The target was a DUF1292 domain-containing protein from Veillonella.

Target sequence: MATDAILDFYDALDFEIIDFDGYDTLFVELLDDGTYATVSDDDGHMPDTLDTPIVFNVYDDTDSFQWSVSLNDSHQLQALLEEHTSTEDFLNALQMIRTENIENYQ

Starting nanobody binder, numbered sequentially: EVQLVESGGGLVQPGRSLTLSCAASGFDSSINGAGWYRQAPGKQRELVAAIVNTNTRYADSVKGRFTISRDNAKNSIYLQMNSLRPEDTALYYCAAEIYDGGLRYYWGQGTQVTVSS

Backbone model:
């Protein structure tokens, strides 16, 4: 069962696990203006394992979707957070990956 | 169901222009990013142009001749192709990364561009 490993991993990254309409959602506030993110798999659900491809979804303070980026797995997200200590630098790195993903569709 | 439908291809003489259009439908949310790709017979599919928000990227072979754009109200992506060359002959595909509860990318079926005397 990968659920406990997921919870422990994301708790260590300061994500909250929130329950919304019966679904567990990985959540983190990003900026002081109410900008936040969620993490899911490609279908919008909690990832089953740390090796599952994930999506980082950014929303504004009105819950309006802003943008998303696909990452190879949860370990990539952890590495990006460790590499980029400011939120601004971290978000810029994600935007670079988002652009690279679009460029490399096959 | 999500659909991407390309149009605007055809047979044109070298030096002429074409505009390709890609209409996206079948989703309630938004296009996260999009691109145009092309594949000539016997070759691998290659990126022609990509657009993420207002940021654009072009293959070196088309820089200065092709322009990608999008109309968010119409969920449409365009490729303006100027100064066409025989080497631009290919099947052109629209692709889009679409957020609709999850994040997936989709391909159109392609529109043929043939540049020949």
């Amino acid at each position: 069962m990968a659920t406990d490993a997921i919870l422990d991993f994301y708790d260590a990254l300061d994500f909250e696990i929130i329950d919304f309409d019966g679904y567990d959602t990985l959540f983190v506030e990003l900026l002081d203006d109410g900008t936040y993110a969620t993490v899911s798999d490609d279908d919008g659900h909690m990832p089953d394992t740390l090796d599952t491809p994930i999506v980082f979804n950014v929303y504004d303070d009105t819950d309006s979707f802003q943008w998303s980026v696909s990452l190879n797995d949860s370990h990539q997200l952890q590495a990006l957070l460790e590499e980029h200590t400011s939120t601004e630098d971290f978000l810029n790195a994600l935007q670079m990956i988002r652009t690279e993903n679009i460029e490399n569709y096959q | 169901e999500v659909q991407l439908v390309e149009s605007g291809g055809g047979l044109v003489q070298p030096g002429r222009s074409l505009t390709l259009s890609c209409a996206a439908s079948g989703f309630d949310s938004s296009i996260n990013g999009a691109g145009w790709y092309r594949q000539a017979p016997g070759k691998q599919r290659e990126l022609v142009a990509a657009i993420v928000n207002t940021n654009t990227r072009y293959a070196d072979s088309v820089k200065g001749r092709f322009t990608i754009s999008r109309d968010n109200a119409k969920n449409s992506i365009y490729l303006q192709m100027n100064s066409l060359r025989p080497e631009d002959t290919a099947l052109y595909y629209c692709a889009a990364e679409i957020y609709d509860g999850g994040l997936r990318y989709y391909w159109g079926q392609g529109t043929q561009v043939t540049v020949s005397s």

All structures and changes in binding were computed, not measured in the laboratory.

Round 1 changed binder serine 30 to glutamate and asparagine 32 to valine. Ser30 had grazed target Phe65, while Asn32 had hydrogen-bonded to target Arg98 and the Ser68 backbone. Predicted association was strongly disfavored relative to the starting design. No reliable pose emerged, possibly because valine cannot form side-chain hydrogen bonds, although either replacement could have been responsible.

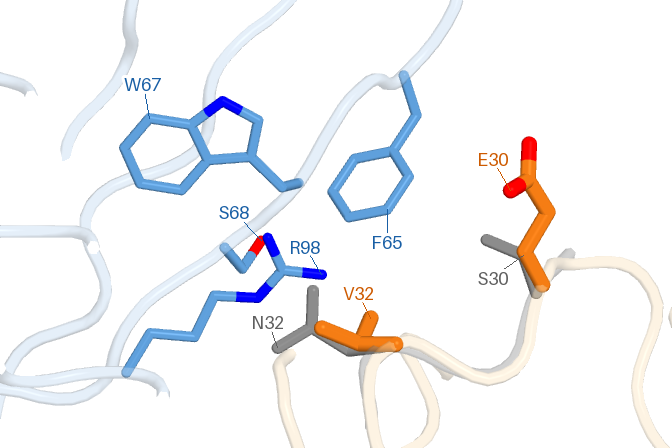
Serine 30 to glutamate and asparagine 32 to valine on the earlier pose, with old side chains gray, new ones orange, and target Phe65, Ser68 and Arg98 blue. These views use one predicted model apiece and draw its polar contacts as dashes; the discussion ignores those that don't recur across predictions.

Round 2 changed binder valine 52 to serine and glutamate 97 to arginine. Val52 had rested against target Arg98 and Ile102, and Glu97 against target Ile102 and Tyr105, hydrogen-bonding to the latter. The predicted consequence was greatly weakened binding. The binder could not be placed confidently, perhaps reflecting lost nonpolar packing or a positive charge near target Arg98.

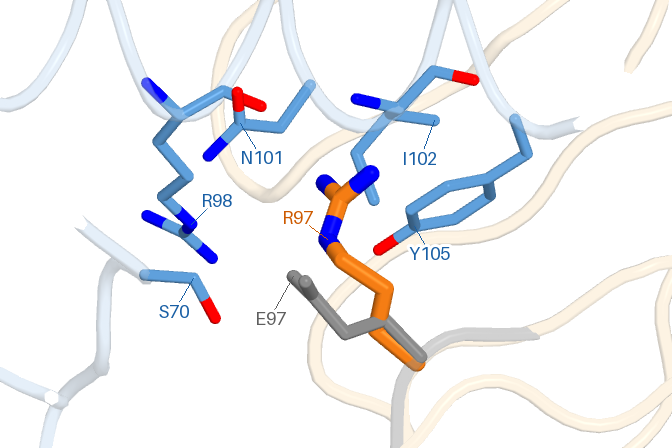
Glutamate 97 to arginine on the earlier pose, with target Arg98, Ile102 and Tyr105.

Round 3 examined binder glutamate 97 to aspartate, shortening the acid that met target Ile102 and Tyr105. Modelled binding was enhanced, and the replacement was kept. Asp97 engaged target Tyr105 through packing and both side-chain and backbone hydrogen bonds, while binder Ser30 and Ala95 gained contact with target Phe65 and Tyr105, respectively. The shorter side chain probably allowed a closer fit.

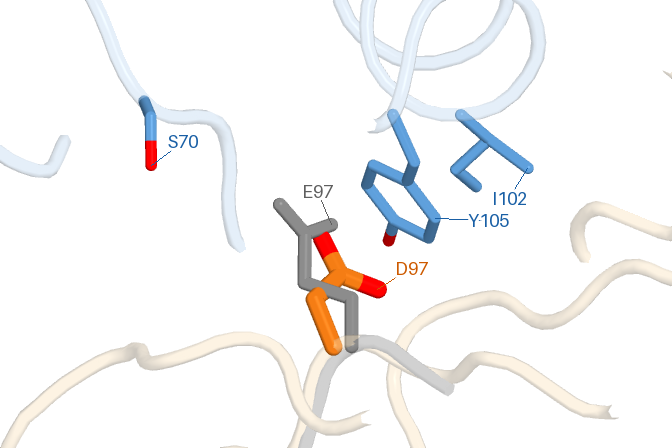
Glutamate 97 to aspartate, with target Ser70, Ile102 and Tyr105.

Round 4 changed binder glycine 35 to isoleucine and tyrosine 105 to leucine. The glycine had skimmed target Ile102, and the tyrosine had lain against the target's own Tyr105. By prediction, this variant bound less tightly than the best design so far. Ile35 reached target Tyr105, but Leu105 made no lasting contact and binder Tyr37 lost its hydrogen bond to the target Ile102 backbone. Bulk at position 35 may have displaced its neighbors.

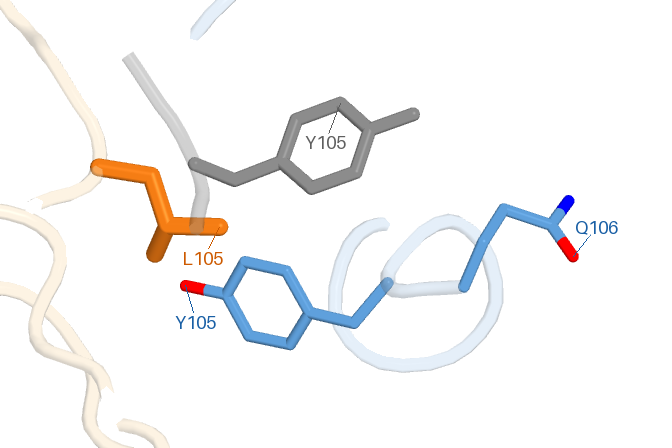
Binder tyrosine 105 to leucine, with target Tyr105 and Gln106.

Round 5 changed binder tyrosine 99 to isoleucine and glycine 102 to alanine. Tyr99 had contacted target Asn57 and Phe65 and hydrogen-bonded to target Tyr59; Gly102 had brushed the target's Asp42–Gly44 loop. The variant was predicted to perform far worse. No dependable pose resulted, and either losing the phenolic ring or restricting the binder's loop could explain this.

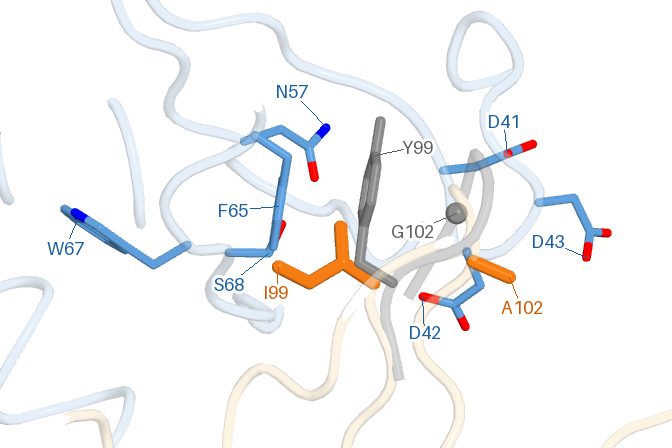
Tyrosine 99 to isoleucine and glycine 102 to alanine on the earlier pose, with target Asp42, Asn57 and Phe65.

Round 6 changed binder leucine 103 to valine. The leucine had nestled against target Val55, Ser68 and Val69 and shared a backbone hydrogen bond with target Asp42. The replacement pushed computed binding sharply downward. The pose became uncertain, suggesting that shorter, beta-branched valine could not fill this patch.

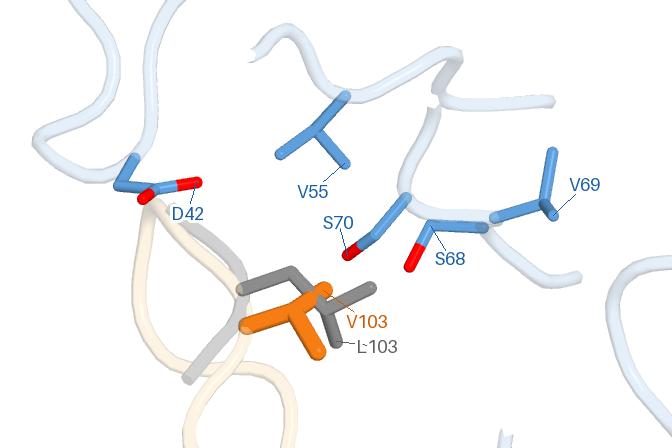
Leucine 103 to valine, with target Asp42, Val55, Ser68 and Val69.

Round 7 changed binder asparagine 32 to aspartate, at the link to target Ser68 and Arg98. For this binder, modelled association was heavily disfavored, with no trustworthy pose. Although an acid might suit arginine, aspartate lacks the amide hydrogen-bond donor that the target backbone probably required.

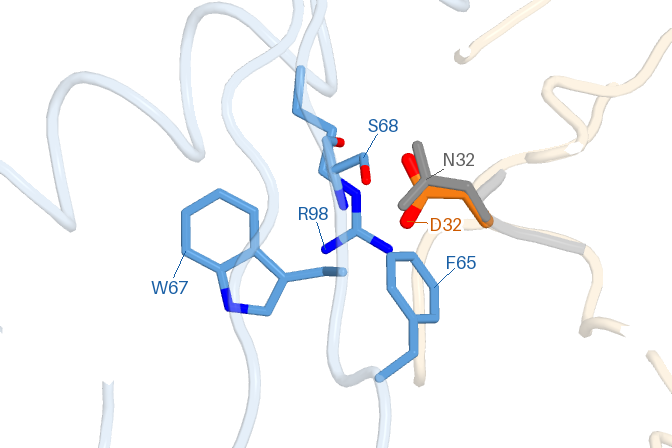
Asparagine 32 to aspartate on the earlier pose, with target Ser68 and Arg98.

Round 8 changed binder glycine 101 to aspartate, where glycine had lightly touched target Asp43 and Gly44. The consequence was much weaker predicted binding. The binder adopted a different pose, in which Asp101 had no consistent partner. Repulsion from the acidic target loop or reduced backbone freedom may have contributed.

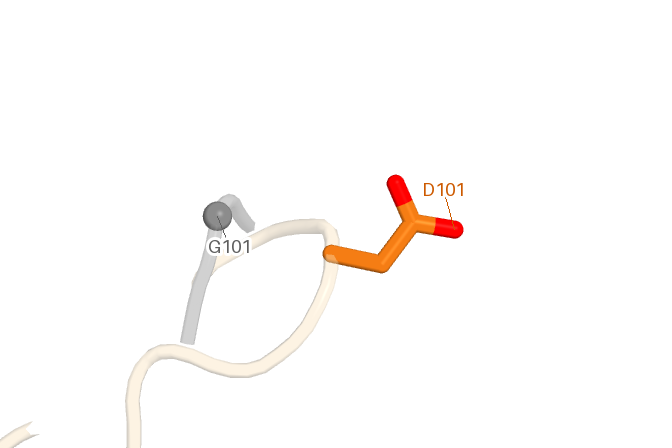
Glycine 101 to aspartate, with the old binder laid onto the new pose and no target residue near enough to draw.

Round 9 examined binder glycine 33 to leucine, at a position just touching target Ile102 and Tyr105. Computed binding was greatly diminished. No convincing complex emerged, presumably because leucine exceeded the available space.

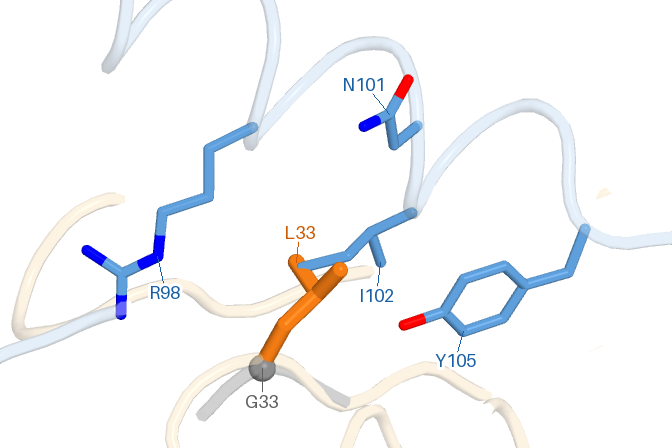
Glycine 33 to leucine on the earlier pose, with target Ile102 and Tyr105.

Round 10 changed binder asparagine 53 to tryptophan, replacing a hydrogen-bond partner of target Arg98. Taken alone, this replacement was expected to make binding far less tight. Placement was unreliable; the large indole may have been hard to accommodate beside the target helix.

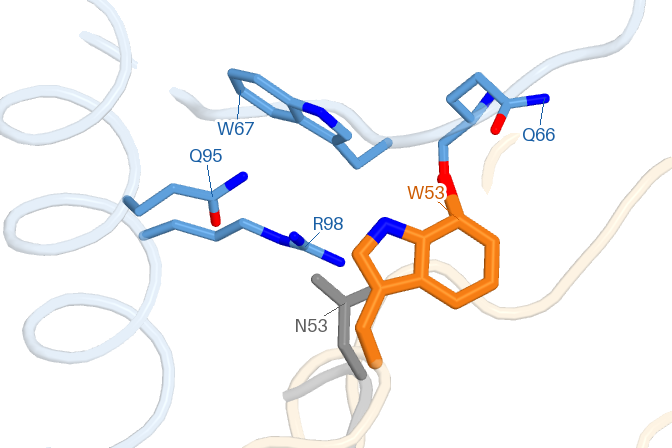
Asparagine 53 to tryptophan, with target Trp67, Gln95 and Arg98.

Round 11 changed binder asparagine 32 to methionine, again beside target Ser68 and Arg98. In the predictions, the variant performed far worse than the best design so far and lacked a credible pose. Together with the aspartate result, this suggested a need for asparagine's particular hydrogen-bonding pattern.

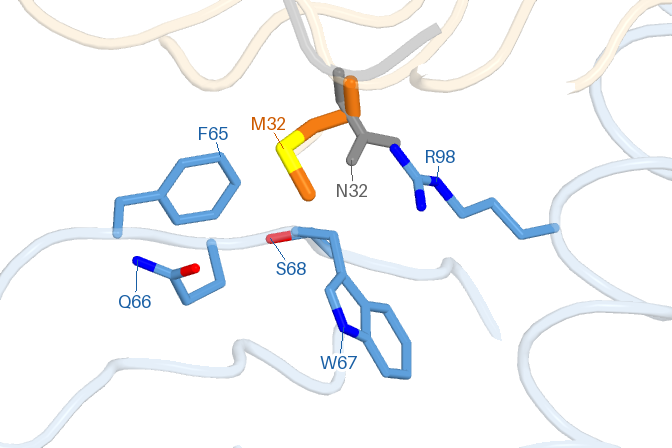
Asparagine 32 to methionine on the earlier pose, with target Ser68 and Arg98.

Round 12 changed binder aspartate 28 to threonine and arginine 104 to lysine. Asp28 had made no persistent contact, whereas Arg104 had formed a salt bridge with target Asp43. The pair pushed predicted binding upward, and both were retained. Lys104 kept the bridge and also leaned on target Asp42, Thr28 remained unengaged, and binder Ser30 lost its packing against target Phe65. Lysine may have fitted the acidic loop better, but the two effects were not separated.

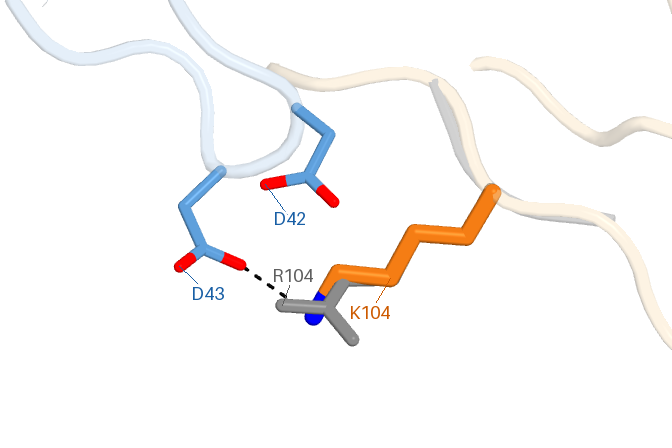
Arginine 104 to lysine, with target Asp42 and Asp43.

Round 13 changed binder asparagine 53 to glycine and tyrosine 105 to leucine. These had respectively hydrogen-bonded to target Arg98 and rested against target Tyr105. Modelled association was favored over the best design so far, and both were carried forward. Gly53 only grazed target Arg98, Leu105 lay against target Tyr105, and the binder Gly33 backbone gained a hydrogen bond to that tyrosine. The Asn53 hydrogen bond thus seemed dispensable, and Ile35 became the likelier cause of the round 4 decline.

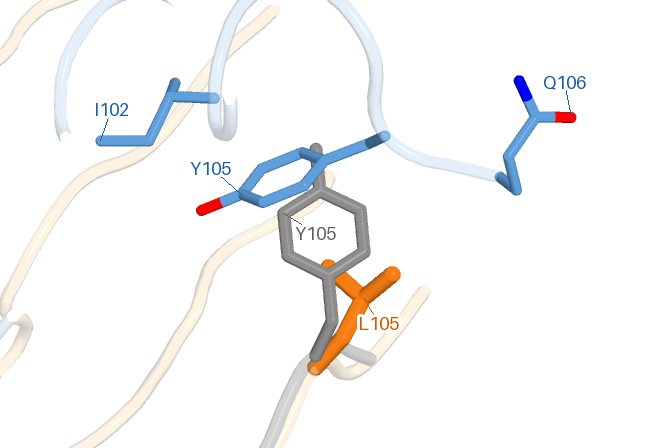
Binder tyrosine 105 to leucine, with target Ile102, Tyr105 and Gln106.

Round 14 changed binder glycine 33 to isoleucine, at that backbone hydrogen bond to target Tyr105. Severely weakened binding was the computed consequence. As with leucine here, no reliable pose was found, again suggesting crowding.

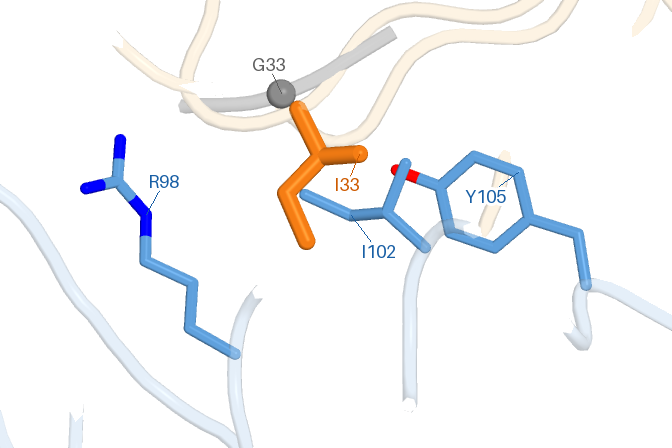
Glycine 33 to isoleucine on the earlier pose, with target Arg98, Ile102 and Tyr105.

Round 15 examined binder glycine 33 to alanine, at the same contact with target Tyr105. Predicted binding was enhanced, and alanine was kept. The hydrogen bond disappeared and Ala33 only brushed target Ile102 and Tyr105, but binder Ala50 now met target Ile102. A methyl group apparently fitted where larger groups had not, and may have steadied the loop.

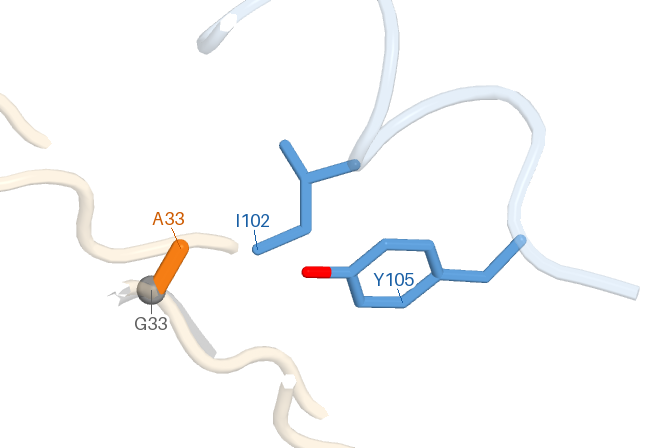
Glycine 33 to alanine, with target Ile102 and Tyr105.

Round 16 changed binder asparagine 32 to glycine and tyrosine 99 to isoleucine. Asn32 had held target Ser68 and Arg98, and Tyr99 had engaged target Tyr59 and Phe65. This variant was expected to bind much less tightly. Its placement was uncertain, plausibly because both hydrogen-bonding side chains were removed.

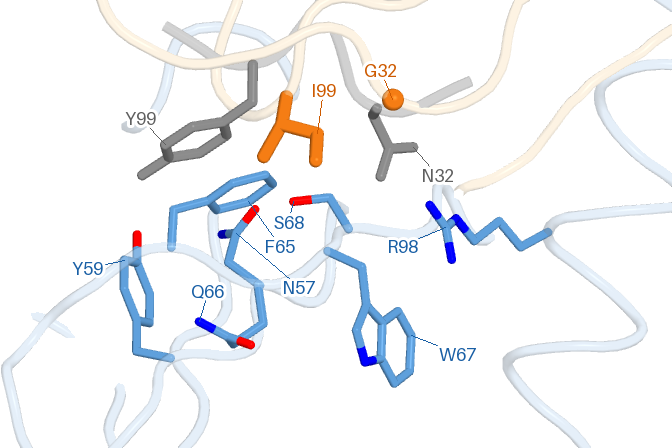
Asparagine 32 to glycine and tyrosine 99 to isoleucine on the earlier pose, with target Tyr59, Phe65, Ser68 and Arg98.

Round 17 changed binder serine 30 to methionine and tyrosine 99 to aspartate. Both had touched target Phe65, the serine only faintly. Against the target, the modelled variant performed far worse. No dependable pose emerged; aspartate probably could not replace aromatic packing, although methionine may also have interfered.

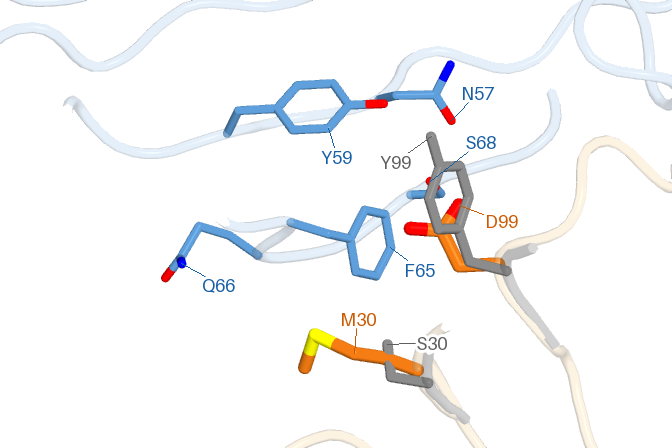
Serine 30 to methionine and tyrosine 99 to aspartate on the earlier pose, with target Tyr59 and Phe65.

Round 18 changed binder glycine 102 to asparagine and lysine 104 to histidine. Gly102 had skimmed the target's acidic loop, where Lys104 formed a salt bridge with target Asp43. Together they drove predicted binding steeply downward. Asn102 contacted target Asp43, but His104 only grazed target Asp42, and binder Leu103 lost its hold on target Asp42 and Val69. Losing the bridge and reshaping the binder's loop may both have mattered.

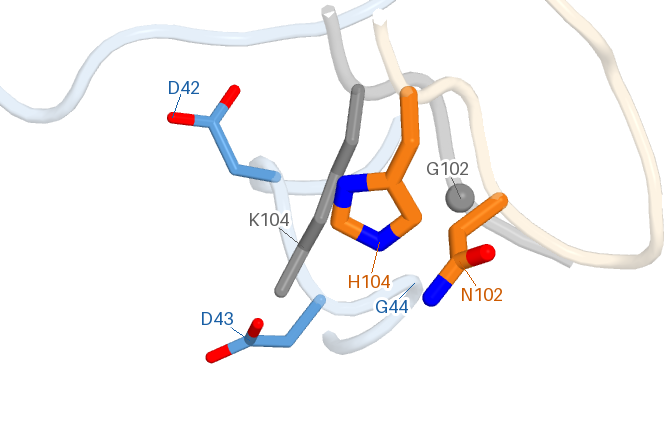
Glycine 102 to asparagine and lysine 104 to histidine, with target Asp42, Asp43 and Gly44.

Round 19 changed binder alanine 50 to leucine and tyrosine 99 to arginine. Ala50 had abutted target Ile102, and Tyr99 had engaged target Tyr59 and Phe65. Computed association was strongly disfavored. Without a reliable pose, crowding at position 50 and loss of the aromatic ring both remained possible causes.

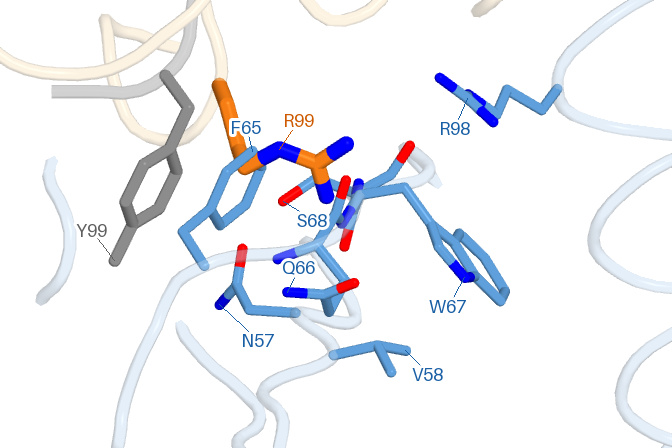
Tyrosine 99 to arginine on the earlier pose, with target Asn57, Phe65 and Arg98.

The best design overall came from round 15 and was predicted to bind far better than the start. It carried Thr28, Ala33, Gly53, Asp97, Lys104 and Leu105.

Final sequence: EVQLVESGGGLVQPGRSLTLSCAASGFTSSINAAGWYRQAPGKQRELVAAIVGTNTRYADSVKGRFTISRDNAKNSIYLQMNSLRPEDTALYYCAADIYDGGLKLYWGQGTQVTVSS

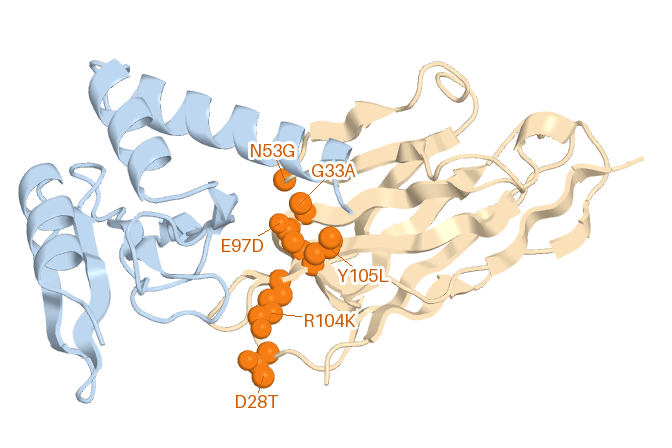
The final complex, with the target pale blue, the binder pale orange and side chains differing from the start as orange spheres.

Along the target's strands and nearby Phe65, the predictions favored an amide at binder position 32, tyrosine at 99 and leucine at 103. Facing target Asp42 and Asp43, they favored binder glycines at 101 and 102 and a positive charge at 104. Around target Tyr105, they preferred the short acid of binder Asp97, accompanied by Tyr37, Ala95, Leu105 and Trp107. The target helix was met by the binder's nonpolar Leu47, Ala50 and Val52, with binder Arg57 bridging to target Glu103. In the binder, the predictions argued against bulk at 33 or 53, an acid at 101, shortening Leu103 and replacing Asn32. They also disfavored replacing Tyr99 or enlarging positions 35, 50 and 102, although that evidence came only from paired replacements.